The target is the Rap1a immunity protein domain-containing protein from Kiloniella, possibly one domain of it: MFRIFIFGFLLFTSSNSFAGQQLTNKELAQLCNSEDRWYGGLCNGYITGTVESLLEMREQGLIAEAFCFPANTQRGQYIDLIRQSFANKAETQSAFENIVLTLREKYPCE
The starting binder is an antibody Fv, given as heavy chain then light chain: VH: QVQLTESGPGLVAPSQSLSITCTVSGFSLTNYGVHWVRQPPGKGLEWLVVIEKDGKKYYNSALKSRLSISKDNSKSQVFLKMNSLQTDDTAMYYCARGRTMSYWGQGTTLTVSS VL: DIELTQSPATLSVTPGDSVSLSCRASQSVLDYLHWYQQKSHESPRLLIKYASTLMSGIPSRFSGSGSGTDFTLSINSVETEDFGMYFCQQGLLISRTFGGGTKLEIK

Predicted complex (target, then binder):
Amino acid sequence: MFRIFIFGFLLFTSSNSFAGQQLTNKELAQLCNSEDRWYGGLCNGYITGTVESLLEMREQGLIAEAFCFPANTQRGQYIDLIRQSFANKAETQSAFENIVLTLREKYPCE
Amino acid sequence: QVQLTESGPGLVAPSQSLSITCTVSGFSLTNYGVHWVRQPPGKGLEWLVVIEKDGKKYYNSALKSRLSISKDNSKSQVFLKMNSLQTDDTAMYYCARGRTMSYWGQGTTLTVSS
Amino acid sequence: DIELTQSPATLSVTPGDSVSLSCRASQSVLDYLHWYQQKSHESPRLLIKYASTLMSGIPSRFSGSGSGTDFTLSINSVETEDFGMYFCQQGLLISRTFGGGTKLEIK
């Protein structure tokens, strides 16, 4: 019983063990659609970490403006938007690319 | 209607400085960034610099030491300065509006010749 | 800086032909790749933003595709007004870069 649970857990997480690889939409969707609160926390953490890193890279002048939040946008609003985005995206697309493009579509700069 | 119009000296000697102005109408410089792009005769486009709506400035890294940009929001003008001109700075100079550079001026020719 | 390599350098066609122009980025630009047309003695004109979004007023015979590093501008049934230069441009990094251009000319 312990070995079966550990084996299933390792299969779920081992697909992204390598430091040089980015999460795919399939892999992020698995975290975001899990009923386990710990994996839901990882989903939210990945999304917020990605968005805040992009905002900092923009502030540092490394990237152009990718998307533009209205003044009163809260983290929950864009987290929910991203959690709902997977059904219309290629499973092999990077989760990072999906986050950026989904946010630009909802929160355009012009 | 959105318009951008470049104006400059036309002919400049080597080692001198370029000063060119982009005069805009139909929009506010507080709402849109403006880029400078140049094109040597018969060659491709080279991005030079942007001044954003909030006044932040970002430069082509290869040319950064020679470029400066500024604007006057109340006069609807953007100013480009380039120092230490050489003959290979001869080009058409354009200003363009927006993140995707969707509106362009007609350009102004700069010839750098002794 | 991100290098953009356009191919072919020149493309000679007869009106009515369908063509594809290639733009390859040295690293991923997501879909932050824009296409411009420049006719002789004119300013550049934005055709397509974000790889595939056709600008208002651009004929539907123009389309764009791709993401990451490989991008294509397609023209279905080239018309005589389509001849000129075509440039790709990446807008992901703060320092924008243009490709070297493809000349579309009459055969």

Residues are numbered sequentially along each chain shown. The structures here, like the binding effects, are computed estimates that only experiments could confirm.

The site on the target joins helices to loops. R58, E59, F96, E97, V100, L101 and R104 lie in helices; G61 to A66, C109 and E110 lie in loops. It is a mixed surface: acidic E59, E65, E97 and E110, basic R58 and R104, and nonpolar patches between them. In the starting model, heavy-chain E52 and K56 form salt bridges with R58 and E59, while heavy-chain Y32, Y58 and R99 cover neighbouring ground. Light-chain L30, D31, Y32 and Y50 face the helix from F96 to R104, and light-chain L92 and I94 hold the 62–64 loop through backbone hydrogen bonds.

Each step below makes one or two replacements in the best design so far, called the parent.

The first step is L to F at position 30 of the light chain, in CDR-L1. The leucine lies against target F96, E97 and V100. Does a larger, aromatic side chain suit this spot?

Prediction: computed binding goes down, and the parent stays. F30 keeps only F96, and neighbouring light-chain D31 loses its contact with L101. The likely reason is that the bulkier ring fits less fully here in this parent.

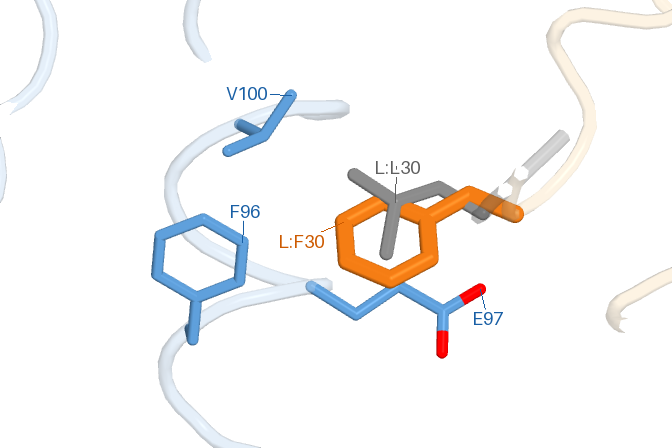
Light-chain L30F beside target F96, E97 and V100, with the old side chain in gray, the new one in orange and the target's residues in blue. The close-ups each come from a single predicted structure, whose polar contacts are dashed; the discussion ignores those that don't recur across predictions.

Next comes L to P at position 93 of the light chain, in CDR-L3. This leucine has only light contact with target L62, I63 and A64, but it sits between L92 and I94, whose backbones bond to the target. What happens when proline goes in?

Prediction: the variant scores far below the parent, which is kept. The model offers no dependable placement for P93, so its contacts can't be read. Proline is rigid, and a disturbed loop is one possible reason.

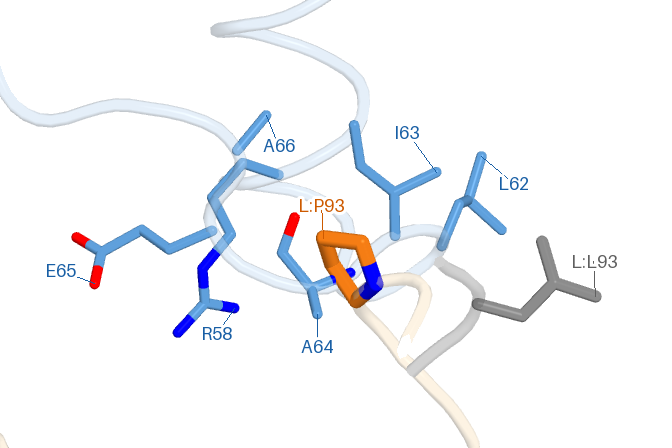
Light-chain L93P, laid onto the earlier design's pose, near target R58, L62, I63, A64, E65 and A66.

Now take Y to M at position 58 of the heavy chain, in CDR-H2. The tyrosine hydrogen-bonds to target R58 and rests against R58 and G61. Can a flexible, nonpolar side chain stand in for it?

Prediction: below the parent, so the replacement is dropped. M58 touches A64 instead, and light-chain I94 loses its backbone hydrogen bond with L62. That lost bond may account for the drop.

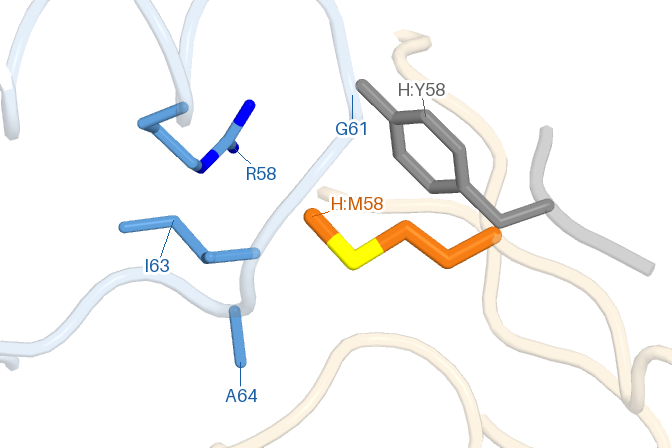
Heavy-chain Y58M near target R58, G61, I63 and A64.

In the following step, G becomes N at position 33 of the heavy chain, in CDR-H1. The glycine has no steady contact with the target. Does a polar side chain change anything?

Prediction: computed binding goes up, and N33 joins the parent. Yet N33 makes no steady contact either, and heavy-chain Y58 no longer rests against R58. The contacts do not explain this gain.

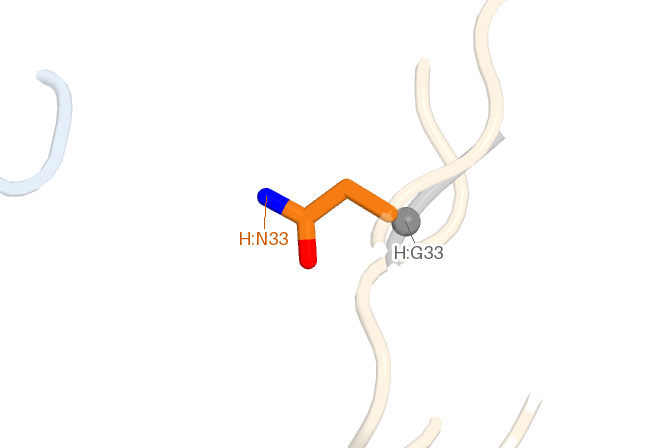
Heavy-chain G33N, with no target residue close enough to be drawn.

This step has two replacements: R to T at position 99 of the heavy chain, in CDR-H3, and again L to F at position 30 of the light chain. In the current parent, R99 forms a salt bridge with target E65 and touches E65 and C109, while L30 meets F96, E97 and V100. What does the pair do?

Prediction: it scores above the parent, and both replacements are carried forward. T99 hydrogen-bonds to E65 and to the backbone of E110, shares a backbone-to-backbone bond with E110 and still touches C109. F30 now keeps all three of its neighbours. Elsewhere, heavy-chain N33 gains a hydrogen bond to E65 and Y32 regains E110, though E52 comes close to the like-charged E65. A small hydroxyl side chain plausibly suits this polar corner, but the step cannot say which replacement earns the gain.

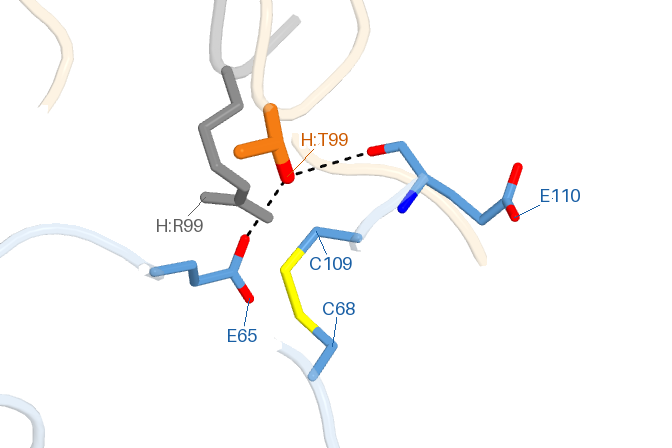
Heavy-chain R99T near target E65, C68, C109 and E110.

Position 99 of the heavy chain comes up again, this time T to D. The threonine has the bonds to E65 and E110 just described, plus its contact with C109. Will an acidic side chain do the same work?

Prediction: computed binding goes down, and T99 stays in the parent. D99 loses all those contacts and sits near E65, and N33 loses its hydrogen bond to E65 as well. Repulsion between two negative charges is the probable cause.

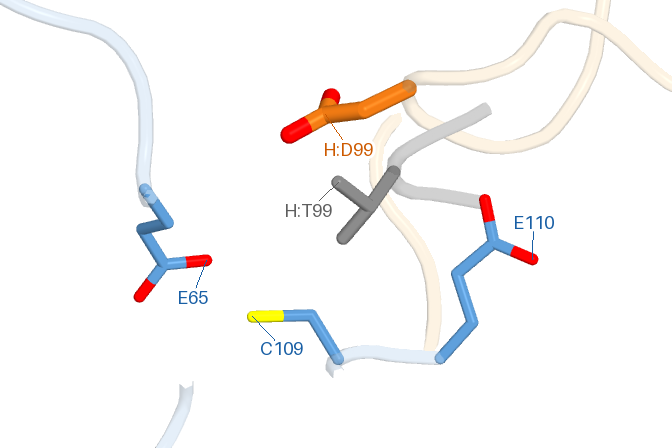
Heavy-chain T99D near target E65, C109 and E110.

Turn to I to A at position 94 of the light chain, in CDR-L3. The isoleucine touches target G61, L62 and I63 and shares a backbone hydrogen bond with L62. How much depends on its bulk?

Prediction: computed binding holds level, and the parent is unchanged. A94 keeps the backbone bond and its contacts with G61 and I63, losing only the side-chain contact with L62. Heavy-chain Y58 gains a hydrogen bond to the backbone of R58. The surviving backbone bond may matter more than the side chain's size.

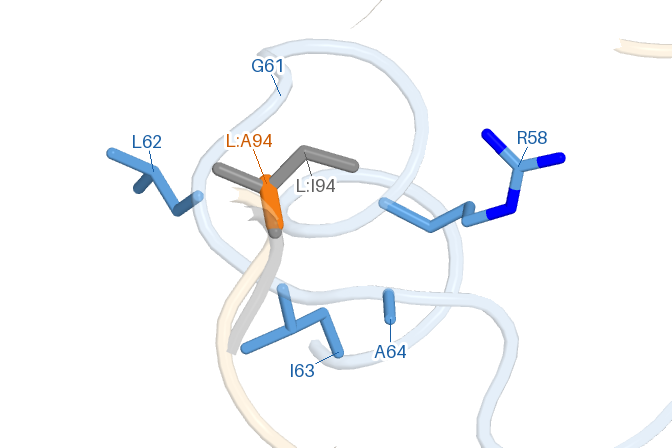
Light-chain I94A near target R58, G61, L62, I63 and A64.

Two tyrosines change together next: Y to N at position 32 of the heavy chain, in CDR-H1, and Y to F at position 50 of the light chain, in CDR-L2. The first lies against target E110, the second against R104. Can both be replaced?

Prediction: the pair falls below the parent and is not kept. N32 has only a faint contact with E110, whereas F50 still lies against R104. Lost aromatic surface at position 32 is a plausible cause, but the two effects are not separated.

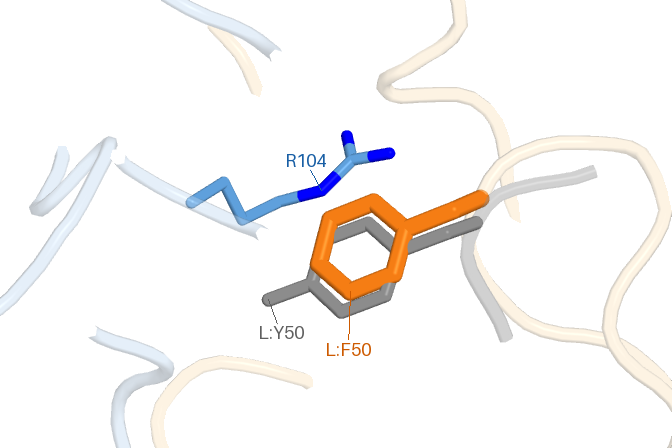
Light-chain Y50F beside target R104.

Another pair follows: Y to G at position 58 of the heavy chain and I to K at position 94 of the light chain. Y58 hydrogen-bonds to target R58 and touches G61; I94 has the contacts with G61, L62 and I63 and the backbone bond to L62. Does losing one side chain and charging the other tell?

Prediction: no real change, so the parent remains. G58 has no steady contact. K94 keeps the backbone bond, G61 and I63, although its positive charge comes near R58. Small effects, or opposite ones that cancel, would both fit.

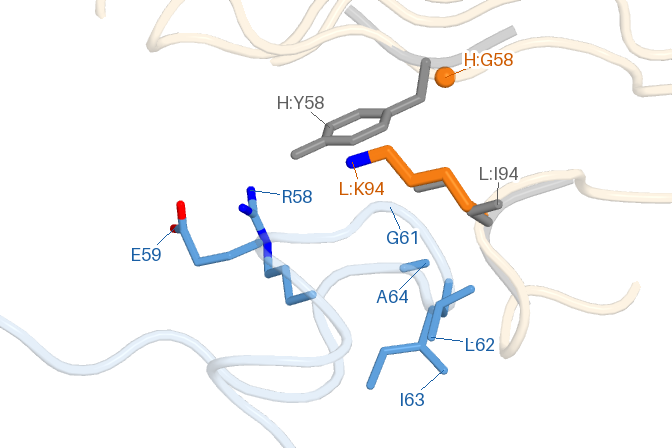
Light-chain I94K and heavy-chain Y58G near target R58, E59, G61, L62, I63 and A64.

In CDR-L3 of the light chain, L becomes F at position 92 and R becomes P at position 96. L92 shares a backbone hydrogen bond with target A64, and R96 has slight contact with the same residue. Is the loop open to this pair?

Prediction: scores come out below the parent, which stands. F92 keeps the backbone bond and adds contact with I63, while P96 touches nothing steadily. Light-chain D31 gains contact with R104, but heavy-chain N33 loses its hydrogen bond to E65. Which replacement is to blame stays open.

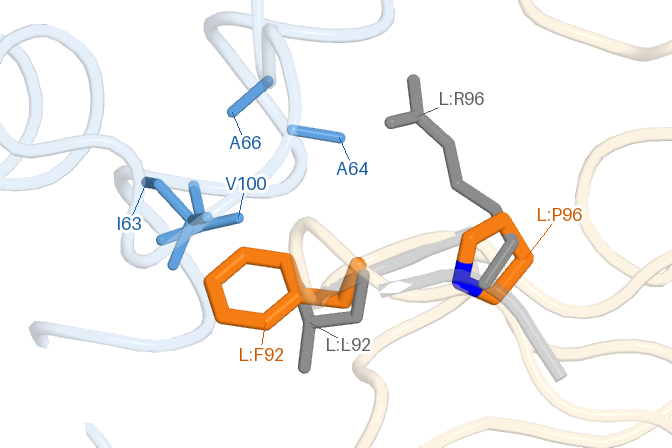
Light-chain L92F and R96P near target I63, A64, A66 and V100.

Proline comes up once more in that loop, as S to P at position 95 of the light chain. The serine has no steady contact with the target. What does proline do here?

Prediction: computed binding goes up, and P95 enters the parent. P95 itself touches nothing steadily. Nearby, light-chain L93 now meets I63 and I94 meets A64, while I94 loses its side-chain contact with L62 and heavy-chain Y58 loses its hydrogen bond to R58. With gains and losses mixed, the contacts do not settle the reason.

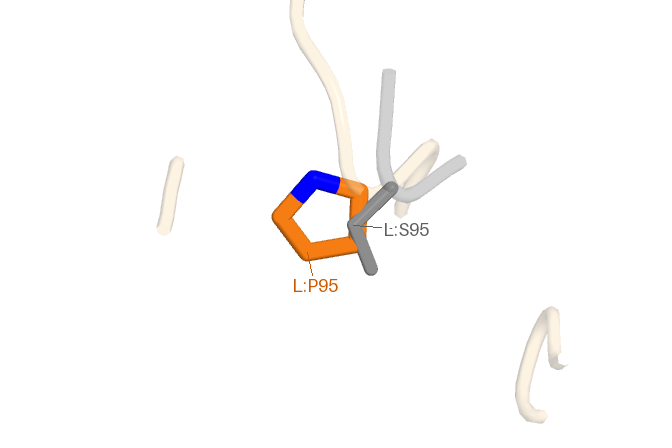
Light-chain S95P, with no target residue close enough to be drawn.

Back at position 99 of the heavy chain, T becomes S. The threonine still bonds to target E65 and E110 and touches C109. Is the methyl group that serine lacks important?

Prediction: level with the parent, which is retained. S99 keeps the hydrogen bond to E65, the backbone-to-backbone bond with E110 and the contact with C109. It adds contact with E65 but loses the side-chain bond to E110's backbone. The shared small hydroxyl group probably explains the match.

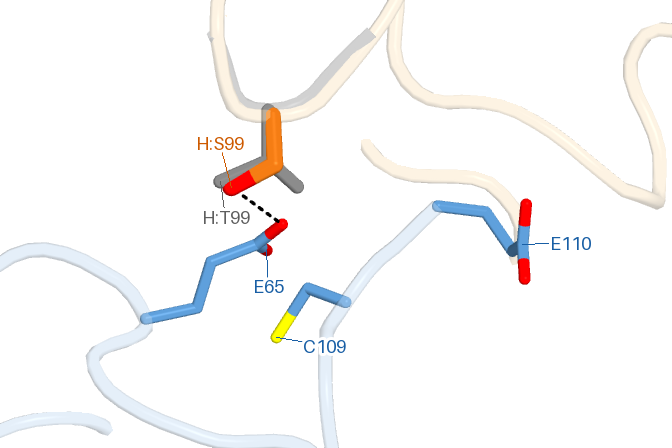
Heavy-chain T99S near target E65, C109 and E110.

The next pair is T to L at position 100 of the heavy chain, in CDR-H3, with I to A at position 94 of the light chain. T100 has no steady target contact; I94 now touches G61, I63 and A64 and keeps its backbone bond to L62. Does the newer parent respond?

Prediction: computed binding stays about where it was, and so does the parent. L100 still reaches nothing steadily. A94 keeps the backbone bond and touches L62 and I63. Light-chain L93 loses I63, and light-chain R96 comes near the like-charged R58. The kept backbone bond may again be what counts at position 94.

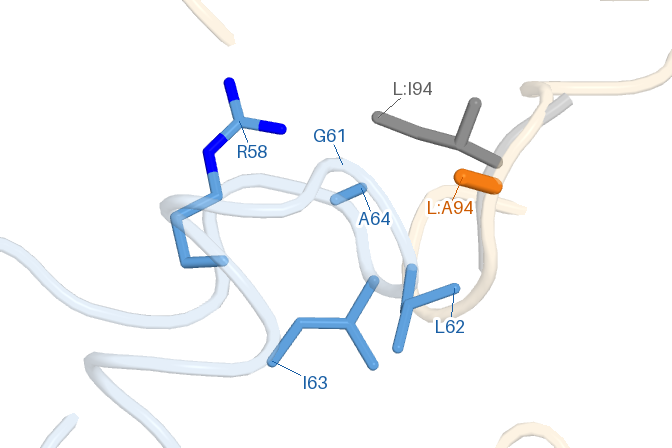
Light-chain I94A near target R58, G61, L62, I63 and A64.

Charge changes in two places in the following step: E to R at position 52 of the heavy chain, in CDR-H2, and Y to E at position 32 of the light chain, in CDR-L1. E52 forms a salt bridge with target R58, though it also lies against like-charged E65. Y32 touches A66, V100, L101 and R104 and hydrogen-bonds to the backbone of A66. Can new salt bridges make up for what goes?

Prediction: far below the parent, which is kept. R52 pairs with E59 but sits near R58, positive beside positive. E32 pairs with R104 but loses its other contacts, and light-chain F30 loses V100. Like charge at one site and lost aromatic contact at the other both fit the large drop, and their shares are unknown.

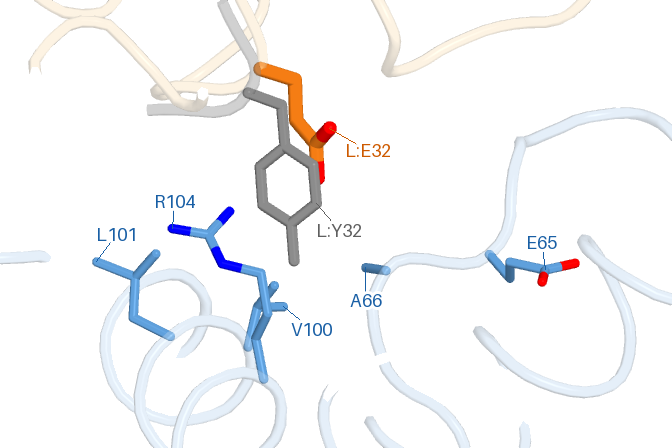
Light-chain Y32E near target E65, A66, V100, L101 and R104.

Y to N at position 58 of the heavy chain is tried alone. In this parent the tyrosine lies against target R58 and G61 without a hydrogen bond. Is its ring needed?

Prediction: there is little to separate the two designs, and the parent holds. N58 has only faint contact with G61, but heavy-chain K56 gains contact with E59 and a hydrogen bond to its backbone, and T99 gains contact with E65. These may offset the lost ring.

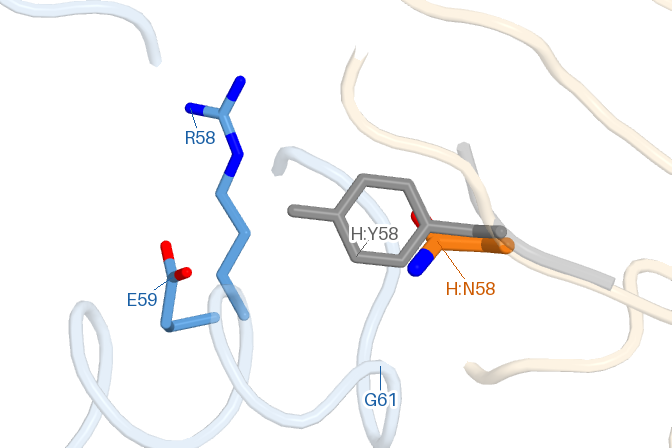
Heavy-chain Y58N near target R58, E59 and G61.

Last, F becomes D at position 30 of the light chain. The phenylalanine lies against target F96, E97 and V100. What does a small, negative side chain do there?

Prediction: computed binding goes down by a wide margin, and F30 stays. D30 loses those contacts and lies near E97. Negative charge beside negative charge, with the nonpolar contact gone, is the likely reason.

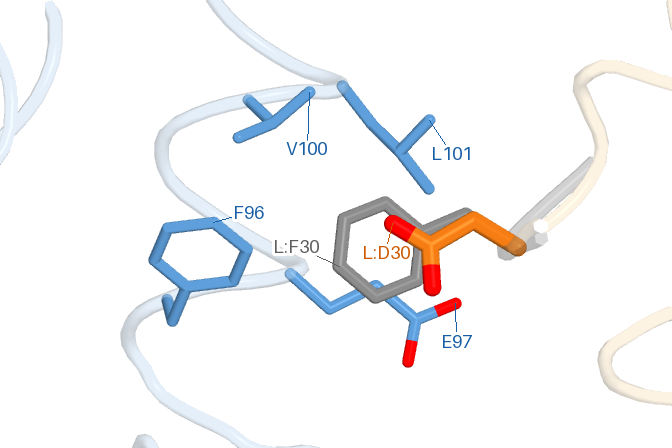
Light-chain F30D near target F96, E97, V100 and L101.

The best design is therefore the parent carrying N33 and T99 in the heavy chain and F30 and P95 in the light chain. It scores far above the start, with a confidently modelled interface: VH: QVQLTESGPGLVAPSQSLSITCTVSGFSLTNYNVHWVRQPPGKGLEWLVVIEKDGKKYYNSALKSRLSISKDNSKSQVFLKMNSLQTDDTAMYYCARGTTMSYWGQGTTLTVSS VL: DIELTQSPATLSVTPGDSVSLSCRASQSVFDYLHWYQQKSHESPRLLIKYASTLMSGIPSRFSGSGSGTDFTLSINSVETEDFGMYFCQQGLLIPRTFGGGTKLEIK

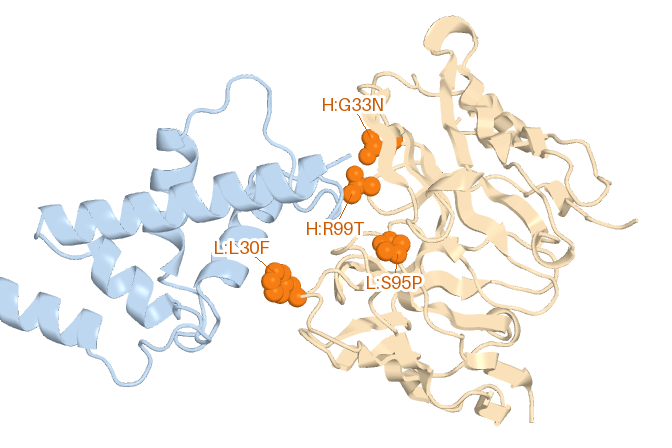
The whole final complex, with the target in pale blue, the binder in pale orange and the side chains that differ from the start as orange spheres.

What does this target want from a binder? At light-chain position 30, facing F96, E97 and V100, the predictions favor a nonpolar side chain and warn strongly against aspartate. Phenylalanine scores below leucine in the starting design and rises only alongside R99T, so its own value is unsettled. Next to it, D31 pairs with R104 in the final model, though no step varies it. Light-chain Y32 and Y50 offer aromatic surface near R104; their replacements came in losing pairs, so keeping them is a cautious choice.

At heavy-chain position 99, a small hydroxyl side chain, threonine or serine, suits E65 and E110, while aspartate does not. N33 is favored and bonds to E65 in the final model. Opposite charges belong at heavy-chain positions 52 and 56, facing R58 and E59, though the only test of E52 came in a pair.

In the light chain's third loop, the backbone bonds from positions 92 and 94 to A64 and L62 look worth protecting. The side chain at 94 is forgiving. Proline is favored at 95, strongly disfavored at 93, and part of a losing pair at 96. Heavy-chain position 58 tolerates asparagine, and glycine in a pair, but methionine scores lower in the starting design. Above all, avoid setting like charges against this site's acidic and basic residues without contacts to compensate.